Side-chain changes in a minibinder against Siphovirus Gp157

The target is Siphovirus Gp157, with the sequence: MKLYEISDALRTALEHIELDPETGEILQADALHAVEAEASEKIEATALYLRELDAEAKAAKDEADRMIARVKSMQKRSDYLKAMLLDALHATGKVKTVRVTVSIRTTKAVEIAEGADLPEAYTTVKTTVSPNKVAIKQALLDGVEVPGCHLEARESVSIR

Starting binder: NDDDEERDLQIILMVIEVIRTAKRAIRRIQRKFRKRGFSARKFKRAVRRIYRLVKLFIELAAEEVGEDSADDLRRLLEDFLDFVEDILDDVD

Predicted structure:
């Protein structure tokens, strides 16, 4: 239904508006319901599109997760093959061809014994404090005052 | 472009006429209510239904115009809400 047709129907119904003397209900509600029906159709179409959009986003995320898993599998295979090459190079020594040079590289790395008691100068301390919103909400619902906190009514759309 | 702006203006004028018609309808109901001693509850119910229908129409119109024009329509709705609230407060 076009917007001007809805406008005309709404204005016509309003010009001839009558109330039921017993209930106070608006008589001749059929034309007034045209606006509600058109709005409901638009709301339904939008809700269905949002449902489809959410499903598409989930599918895209699942695909990305599968790609990440594939990278991790390739890295695990790479680590395995590197360990095999290291073992083989202990037997053959450095291998040099026209395409590649394969050799053992030795570096120094820090090893920390399990259970080592490190001096504070060689440690990093991280402490995190965050609100417990579940506990705060329960306290406020029980009428207990929590400084700086209050319950606020919030509205959202539900699509089932 | 000029065609989009002209269409937006026509829609805004359409909304203004719907609001004017709604205000006239509310005033007619108010006069009948005062004259006949209708229940205040029934009067408020009818006025709130008219408000809801106008609000729905303005929201439909706002989806057919550009963002600046949609803001203009929302301001018209706010002005209409102020009118409705004044009418409802007079009953109390």
């Amino acid at each position: 239904m076009k917007l001007y047709e809805i406008s005309d129907a709404l204005r016509t119904a309003l010009e001839h508006i009558e109330l039921d003397p017993e209930t106070g209900e608006i008589l001749q509600a059929d034309a007034l319901h045209a606006v509600e029906a058109e709005a409901s159709e638009k709301i339904e179409a939008t809700a269905l599109y949002l449902r489809e959009l959410d499903a598409e986003a989930k599918a895209a995320k699942d695909e990305a997760d599968r790609m990440i898993a594939r990278v991790k599998s390739m890295q695990k295979r790479s680590d395995y093959l590197k360990a095999m090459l290291l073992d083989a190079l202990h037997a053959t020594g450095k291998v040099k061809t026209v395409r590649v040079t394969v050799s053992i590289r030795t570096t120094k790395a820090v090893e920390i014994a399990e259970g080592a008691d490190l001096p504070e100068a060689y440690t990093t301390v991280k402490t995190t404090v965050s609100p417990n919103k579940v506990a705060i909400k329960q306290a406020l619902l029980d009428g207990v005052e929590v400084p700086g906190c209050h319950l606020e009514a919030r509205e959202s759309v539900s699509i089932r | 472009n000029d065609d989009d702006e002209e269409r937006d203006l026509q829609i805004i004028l359409m909304v203004i006429e719907v609001i004017r018609t709604a205000k006239r309808a509310i005033r007619r109901i108010q006069r009948k209510f005062r004259k006949r001693g209708f229940s205040a509850r029934k009067f408020k119910r009818a006025v709130r239904r008219i408000y809801r229908l106008v609000k729905l129409f303005i929201e439909l119109a706002a989806e057919e115009v550009g963002e600046d024009s949609a803001d203009d329509l929302r301001r018209l709705l706010e002005d209409f809400l102020d009118f409705v609230e004044d009418i409802l407060d007079d009953v109390d």

All structures and binding outcomes are computed rather than measured.

(1) The K32Q, L60I, E63L mutant looks, by prediction, like a better binder than the starting design and becomes the incumbent. Binder Ile60, on helix 2, keeps the leucine's contacts with target Glu38, Ala39 and Lys42 and adds Val35. Nearby, Leu63 grazes target Thr46 as well as Lys42, while binder position 32 makes no lasting contact before or after. Wider nonpolar coverage may help, though no change is tested alone.

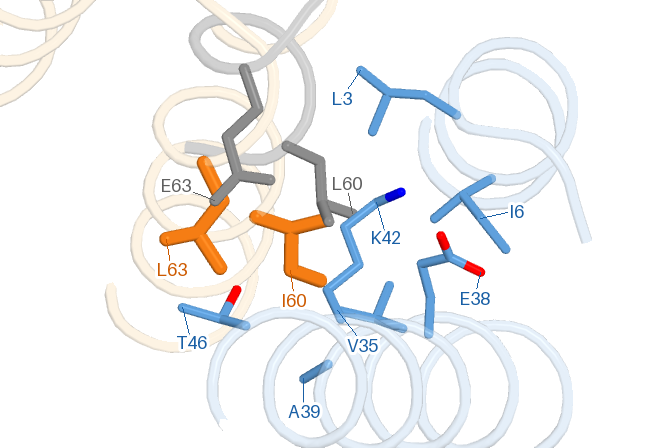
L60I and E63L near target Val35, Ala39, Lys42 and Thr46, with old side chains gray, new ones orange and target residues blue. Only one of the repeated predictions is pictured each time, with dashes for its possible hydrogen bonds; the text follows the consensus of the predictions, so the two can differ.

(2) With E17Q and R49Y, the binder is predicted to bind about as strongly as the incumbent, which stays. Gln17, on helix 1, still rests on target Arg11, and Tyr49, on helix 2, on target Ile26 and Leu32, but their predecessors' salt bridges to Arg11 and Glu36 disappear. Binder Arg52 now pairs with target Glu36, perhaps compensating.

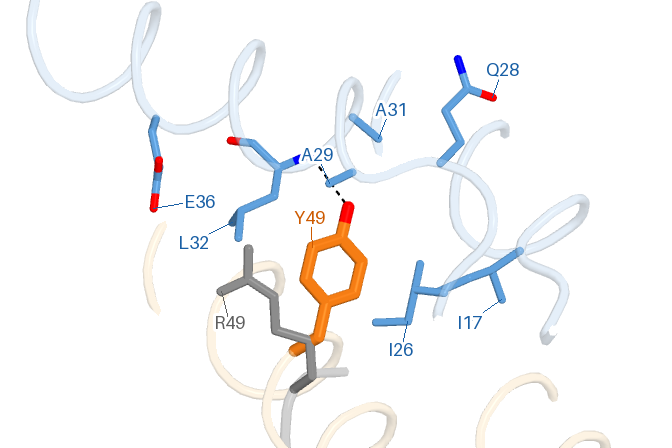
R49Y near target Ile26, Leu32 and Glu36.

(3) Following A22Q, R45V and L56W, the binder is expected to hold the target far less tightly. Gln22 makes fuller contact with target Leu14 than alanine does, but Val45 forfeits the arginine's hydrogen bond to the backbone of target Thr23. Trp56 keeps target Ala39 while exchanging Val35 and Glu36 for Ile6, Glu38 and Lys42. Its large ring may disturb how the helices meet.

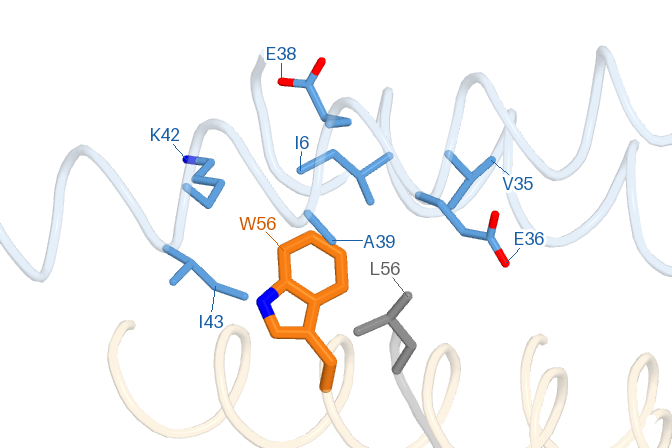
L56W near target Ile6, Glu38, Ala39 and Lys42.

(4) Together, E17Q, R36Y, R52K and F57I are predicted to leave the binder better able to bind, and all are carried forward. Binder Tyr36, on helix 1, meets target Pro21, a natural partner for an aromatic ring, and Lys52 forms a salt bridge with target Glu36; neither arginine had a lasting contact. Binder Arg28 also engages target Ile17 and Glu18. These gains may outweigh the losses: Gln17 gives up the bridge to target Arg11, and Ile57 retains only target Ile6, releasing Leu3, Ser7 and Leu10.

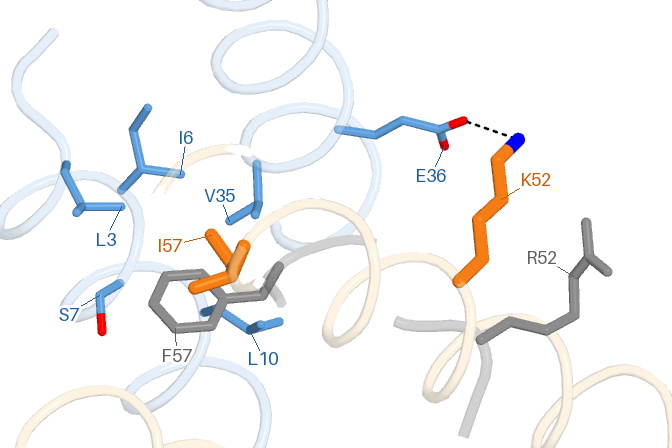
F57I and R52K near target Leu3, Ile6, Leu10 and Glu36.

(5) The F33M, L56V, I60N, L63A mutant looks like a far worse binder in the model, which cannot place it reliably. In the incumbent, Phe33 brushes target Leu19, Leu56 covers Ala39, Ile60 sits among Leu3, Ala39, Lys42 and Ile43, and Leu63 meets Thr46. Shortening two of these helix 2 side chains and making Ile60 polar probably strips a hydrophobic patch.

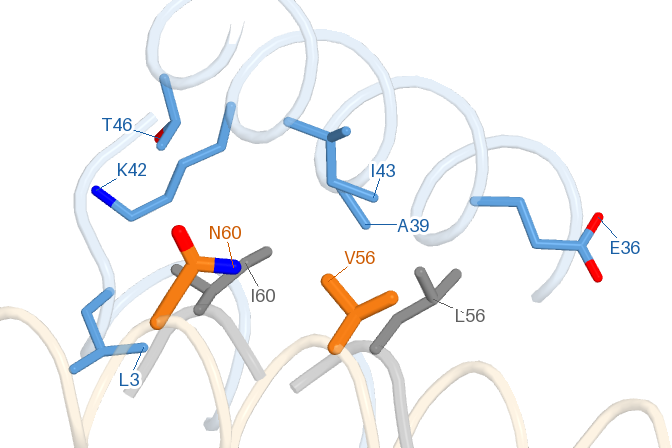
I60N and L56V near target Leu3, Ala39, Lys42 and Ile43.

(6) With T21N, L53Q and L63T, computed binding is much weaker than the incumbent's. Asn21 lacks the threonine's hydrogen bond to target Arg11, and Thr63 leaves target Thr46. Gln53 gains a hydrogen bond to target Glu36 but sets a polar amide against Leu10 and Leu32, probably a poor exchange for leucine. Binder Arg28 and Tyr36 also lose bonds or contacts with the target loop.

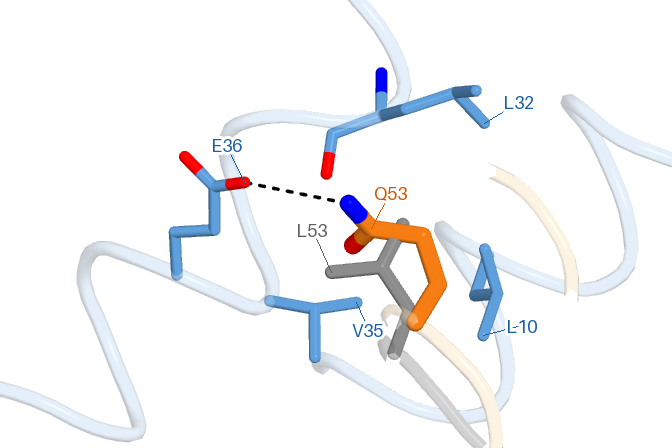
L53Q near target Leu10, Leu32 and Glu36.

(7) Following I29V and F38K, the binder is expected to bind about as tightly as the incumbent, which is retained. The smaller Val29, on helix 1, still reaches target Ile17 and Leu19. Lys38, in the binder's loop, abandons target Leu19 and Pro21 and lies against Glu22 and Gly24. Binder Tyr36 picks up Leu19, possibly covering for the missing ring.

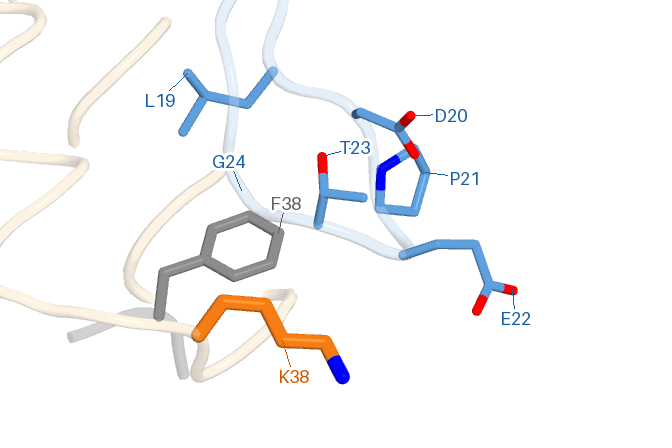
F38K near target Leu19, Pro21, Glu22 and Gly24.

(8) The I29V, R49A, K52R mutant is predicted to be about as able to bind as the incumbent and is not adopted. Val29 again preserves contact with target Ile17 and Leu19. Ala49 sheds only the arginine's glancing contacts, and Arg52 does not maintain the lysine's salt bridge to target Glu36, suggesting that this bridge is dispensable.

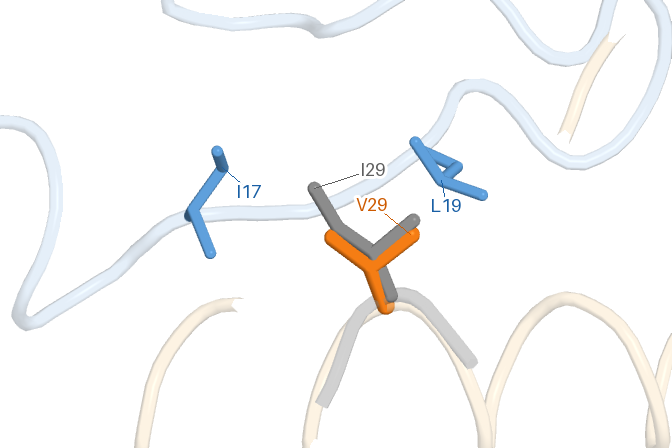
I29V near target Ile17 and Leu19.

(9) The Y36T, A61V mutant looks, computationally, like a far worse binder than the incumbent. Thr36 no longer reaches target Pro21, and binder Arg28 loses its hold on target Ile17 and Glu18. Val61, on helix 2, presses on target Leu3, which alanine only skims. A loosened loop or crowding at Leu3 could be responsible.

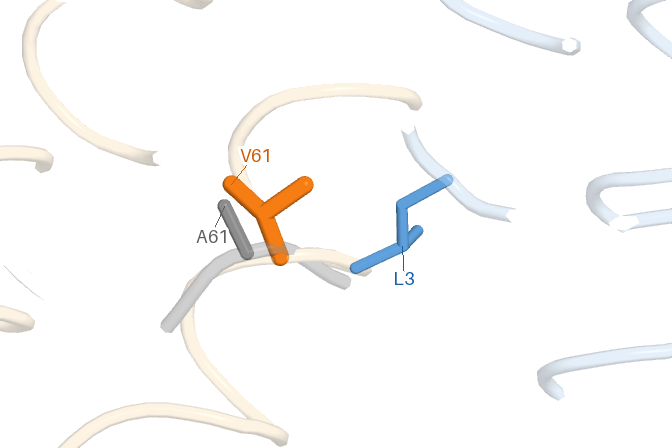
A61V near target Leu3.

(10) With F33G, F38H, R49A and L63I, modelled binding roughly matches the incumbent's, and the incumbent stands. His38 keeps the phenylalanine's contacts with target Leu19, Pro21 and Gly24 and adds hydrogen bonds to the backbone of Asp20 and Pro21. Gly33, like Phe33, only grazes target Leu19, while Ala49 and Ile63 fall out of contact. The new bonds may offset these small losses.

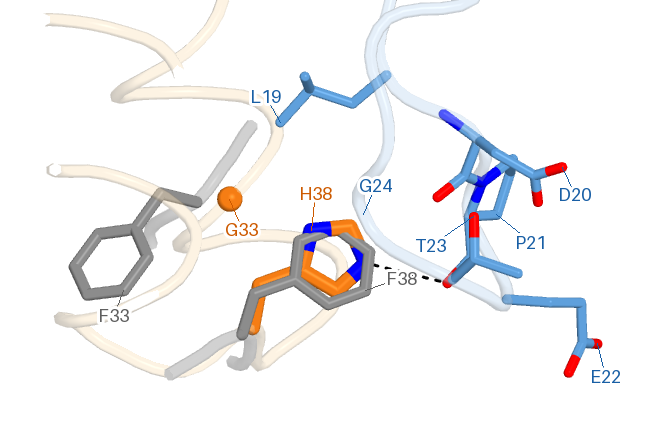
F38H and F33G near target Leu19, Asp20, Pro21 and Gly24.

(11) Following F38W, A46I, L53I and E64Y, the binder is expected to bind far less tightly. Trp38 loses target Leu19, whereas Ile46 and Ile53 keep their predecessors' partners. Tyr64, on helix 2, replaces a salt bridge to target Lys42 with a hydrogen bond, and binder Arg28 again releases target Ile17 and Glu18. Lost charge pairing and added bulk are both plausible causes.

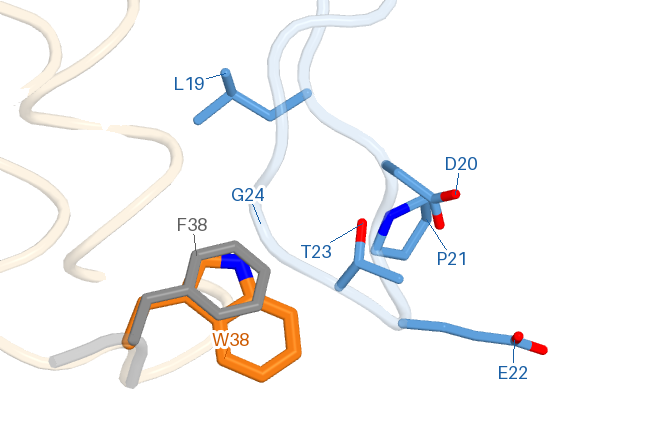
F38W near target Leu19, Pro21 and Gly24.

(12) The changes Q10M, A22Y, Q32Y and E64K are predicted to leave the binder far less able to bind, with no trustworthy bound arrangement. In the incumbent, Gln10 and Ala22 lightly touch target Tyr4 and Leu14, respectively, Gln32 hydrogen-bonds to the backbone of target Leu19, and Glu64 pairs with target Lys42. The tyrosines may not fit, and Lys64 would face a like charge.

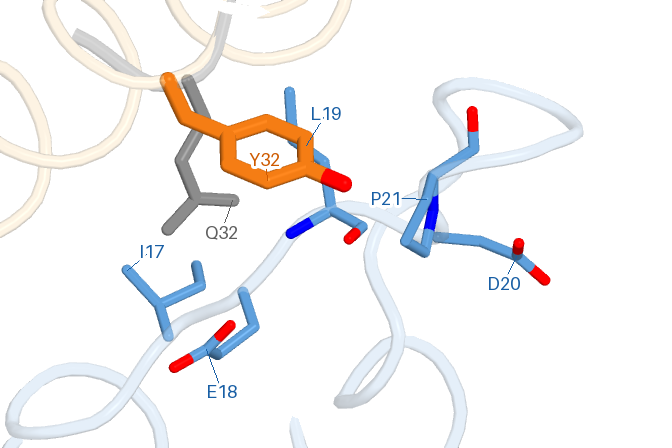
Q32Y, laid onto the earlier design's pose, near target Glu18 and Leu19.

(13) The A25L, A61G mutant looks like a much worse binder in the model, again without a dependable placement. Binder Ala25, on helix 1, lies directly against target Leu14, where leucine may lack room. Gly61 removes a slight contact with target Leu3 and could destabilize helix 2, since glycine favors flexibility.

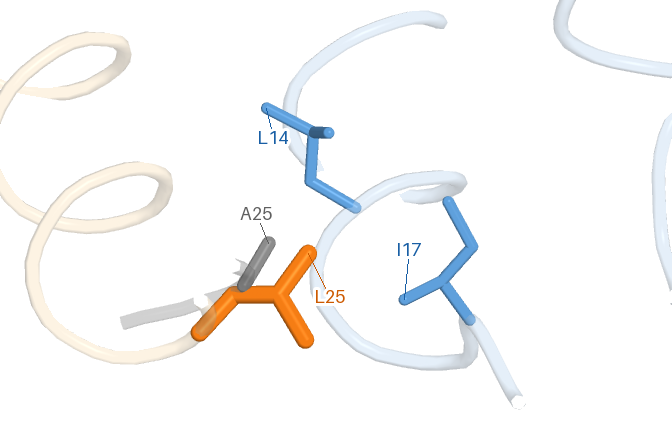
A25L near target Leu14 and Ile17.

(14) With I29L and R49Y, the binder is predicted to bind more strongly than the incumbent and replaces it. Tyr49 lies along target Leu32, His33 and Glu36, which arginine only skims, and hydrogen-bonds to Glu36. Leu29 keeps target Ile17 and Leu19, while binder Gln32, Phe33 and Tyr36 gain contacts with that loop. R49Y brings no net gain in mutant 2, so the benefit may depend on Leu29 or the surrounding sequence.

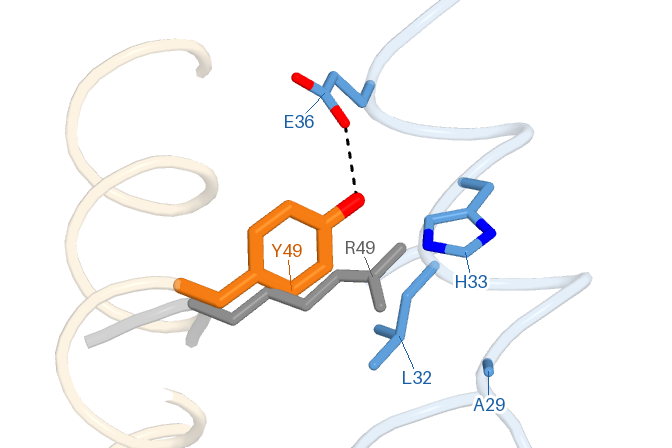
R49Y near target Leu32, His33 and Glu36.

(15) Following Y36K and Y49R, the binder is expected to bind less tightly than the incumbent. Lys36 loses target Leu19 and only brushes Pro21. Arg49 forms a salt bridge with target Glu36 and touches Ile26, but leaves Leu32 and His33. The new charge pair apparently cannot make up for the packing of two rings.

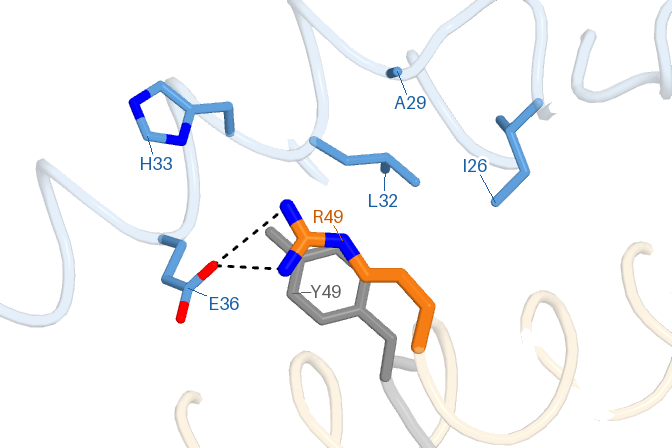
Y49R near target Ile26, Leu32, His33 and Glu36.

(16) The R7H, Y36Q, Y49T mutant is predicted to be less able to bind than the incumbent. His7 loses a marginal contact with target Tyr4, Gln36 only grazes target Pro21, and Thr49 meets target Ile26 instead of Leu32, His33 and Glu36. As in mutant 15, both tyrosines go together, so their contributions cannot be separated.

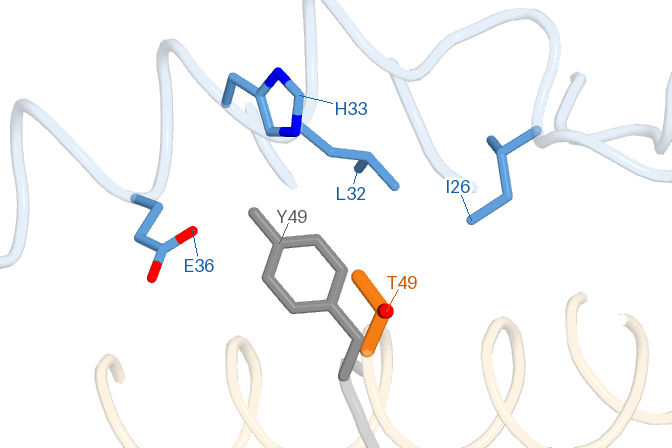
Y49T near target Ile26, Leu32, His33 and Glu36.

The best design is mutant 14, which carries E17Q, I29L, K32Q, R36Y, R49Y, R52K, F57I, L60I and E63L. It has a confidently modelled interface and is predicted to bind far better than the starting design.

Final binder: NDDDEERDLQIILMVIQVIRTAKRAIRRLQRQFRKYGFSARKFKRAVRYIYKLVKLIIEIAALEVGEDSADDLRRLLEDFLDFVEDILDDVD

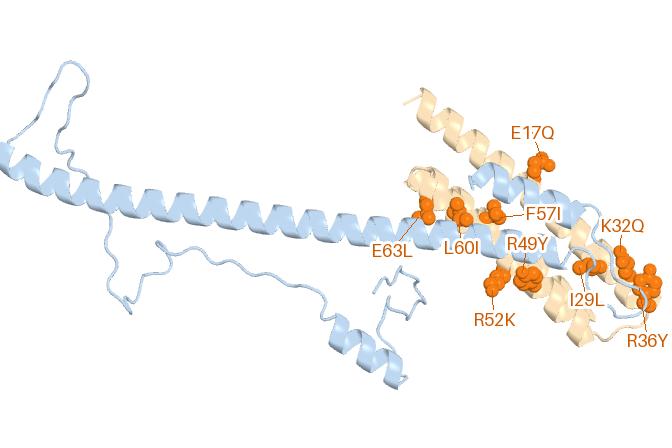
The final complex, with the target pale blue, the binder pale orange and side chains that differ from the start as orange spheres.

Against the target's helices, the predictions favor nonpolar side chains of moderate size: binder Ile11 and Met14 on Leu3 and Tyr4, Leu53 on Leu10 and Leu32, and Leu56, Ile57 and Ile60 across Ile6, Ala39 and Ile43. Binder Tyr49 adds a ring along target Leu32 and His33, while Thr21 hydrogen-bonds to target Arg11 and Glu64 complements target Lys42.

At the target loop, they favor binder Leu29 and Tyr36 over Ile17, Leu19 and Pro21, with Arg28 and Gln32 bonding to the backbone. Every mutant that replaces Tyr36, or breaks the hydrogen bond from Arg28 to target Ile17, has weaker predicted binding. Binder position 38 is more tolerant, accepting lysine or histidine.

Because changes come in groups, the cautions are inferences. The predictions argue against bulk at binder positions 22, 25 and 56, polar residues at 53 and 60, replacing Ala61, and removing the negative charge at 64.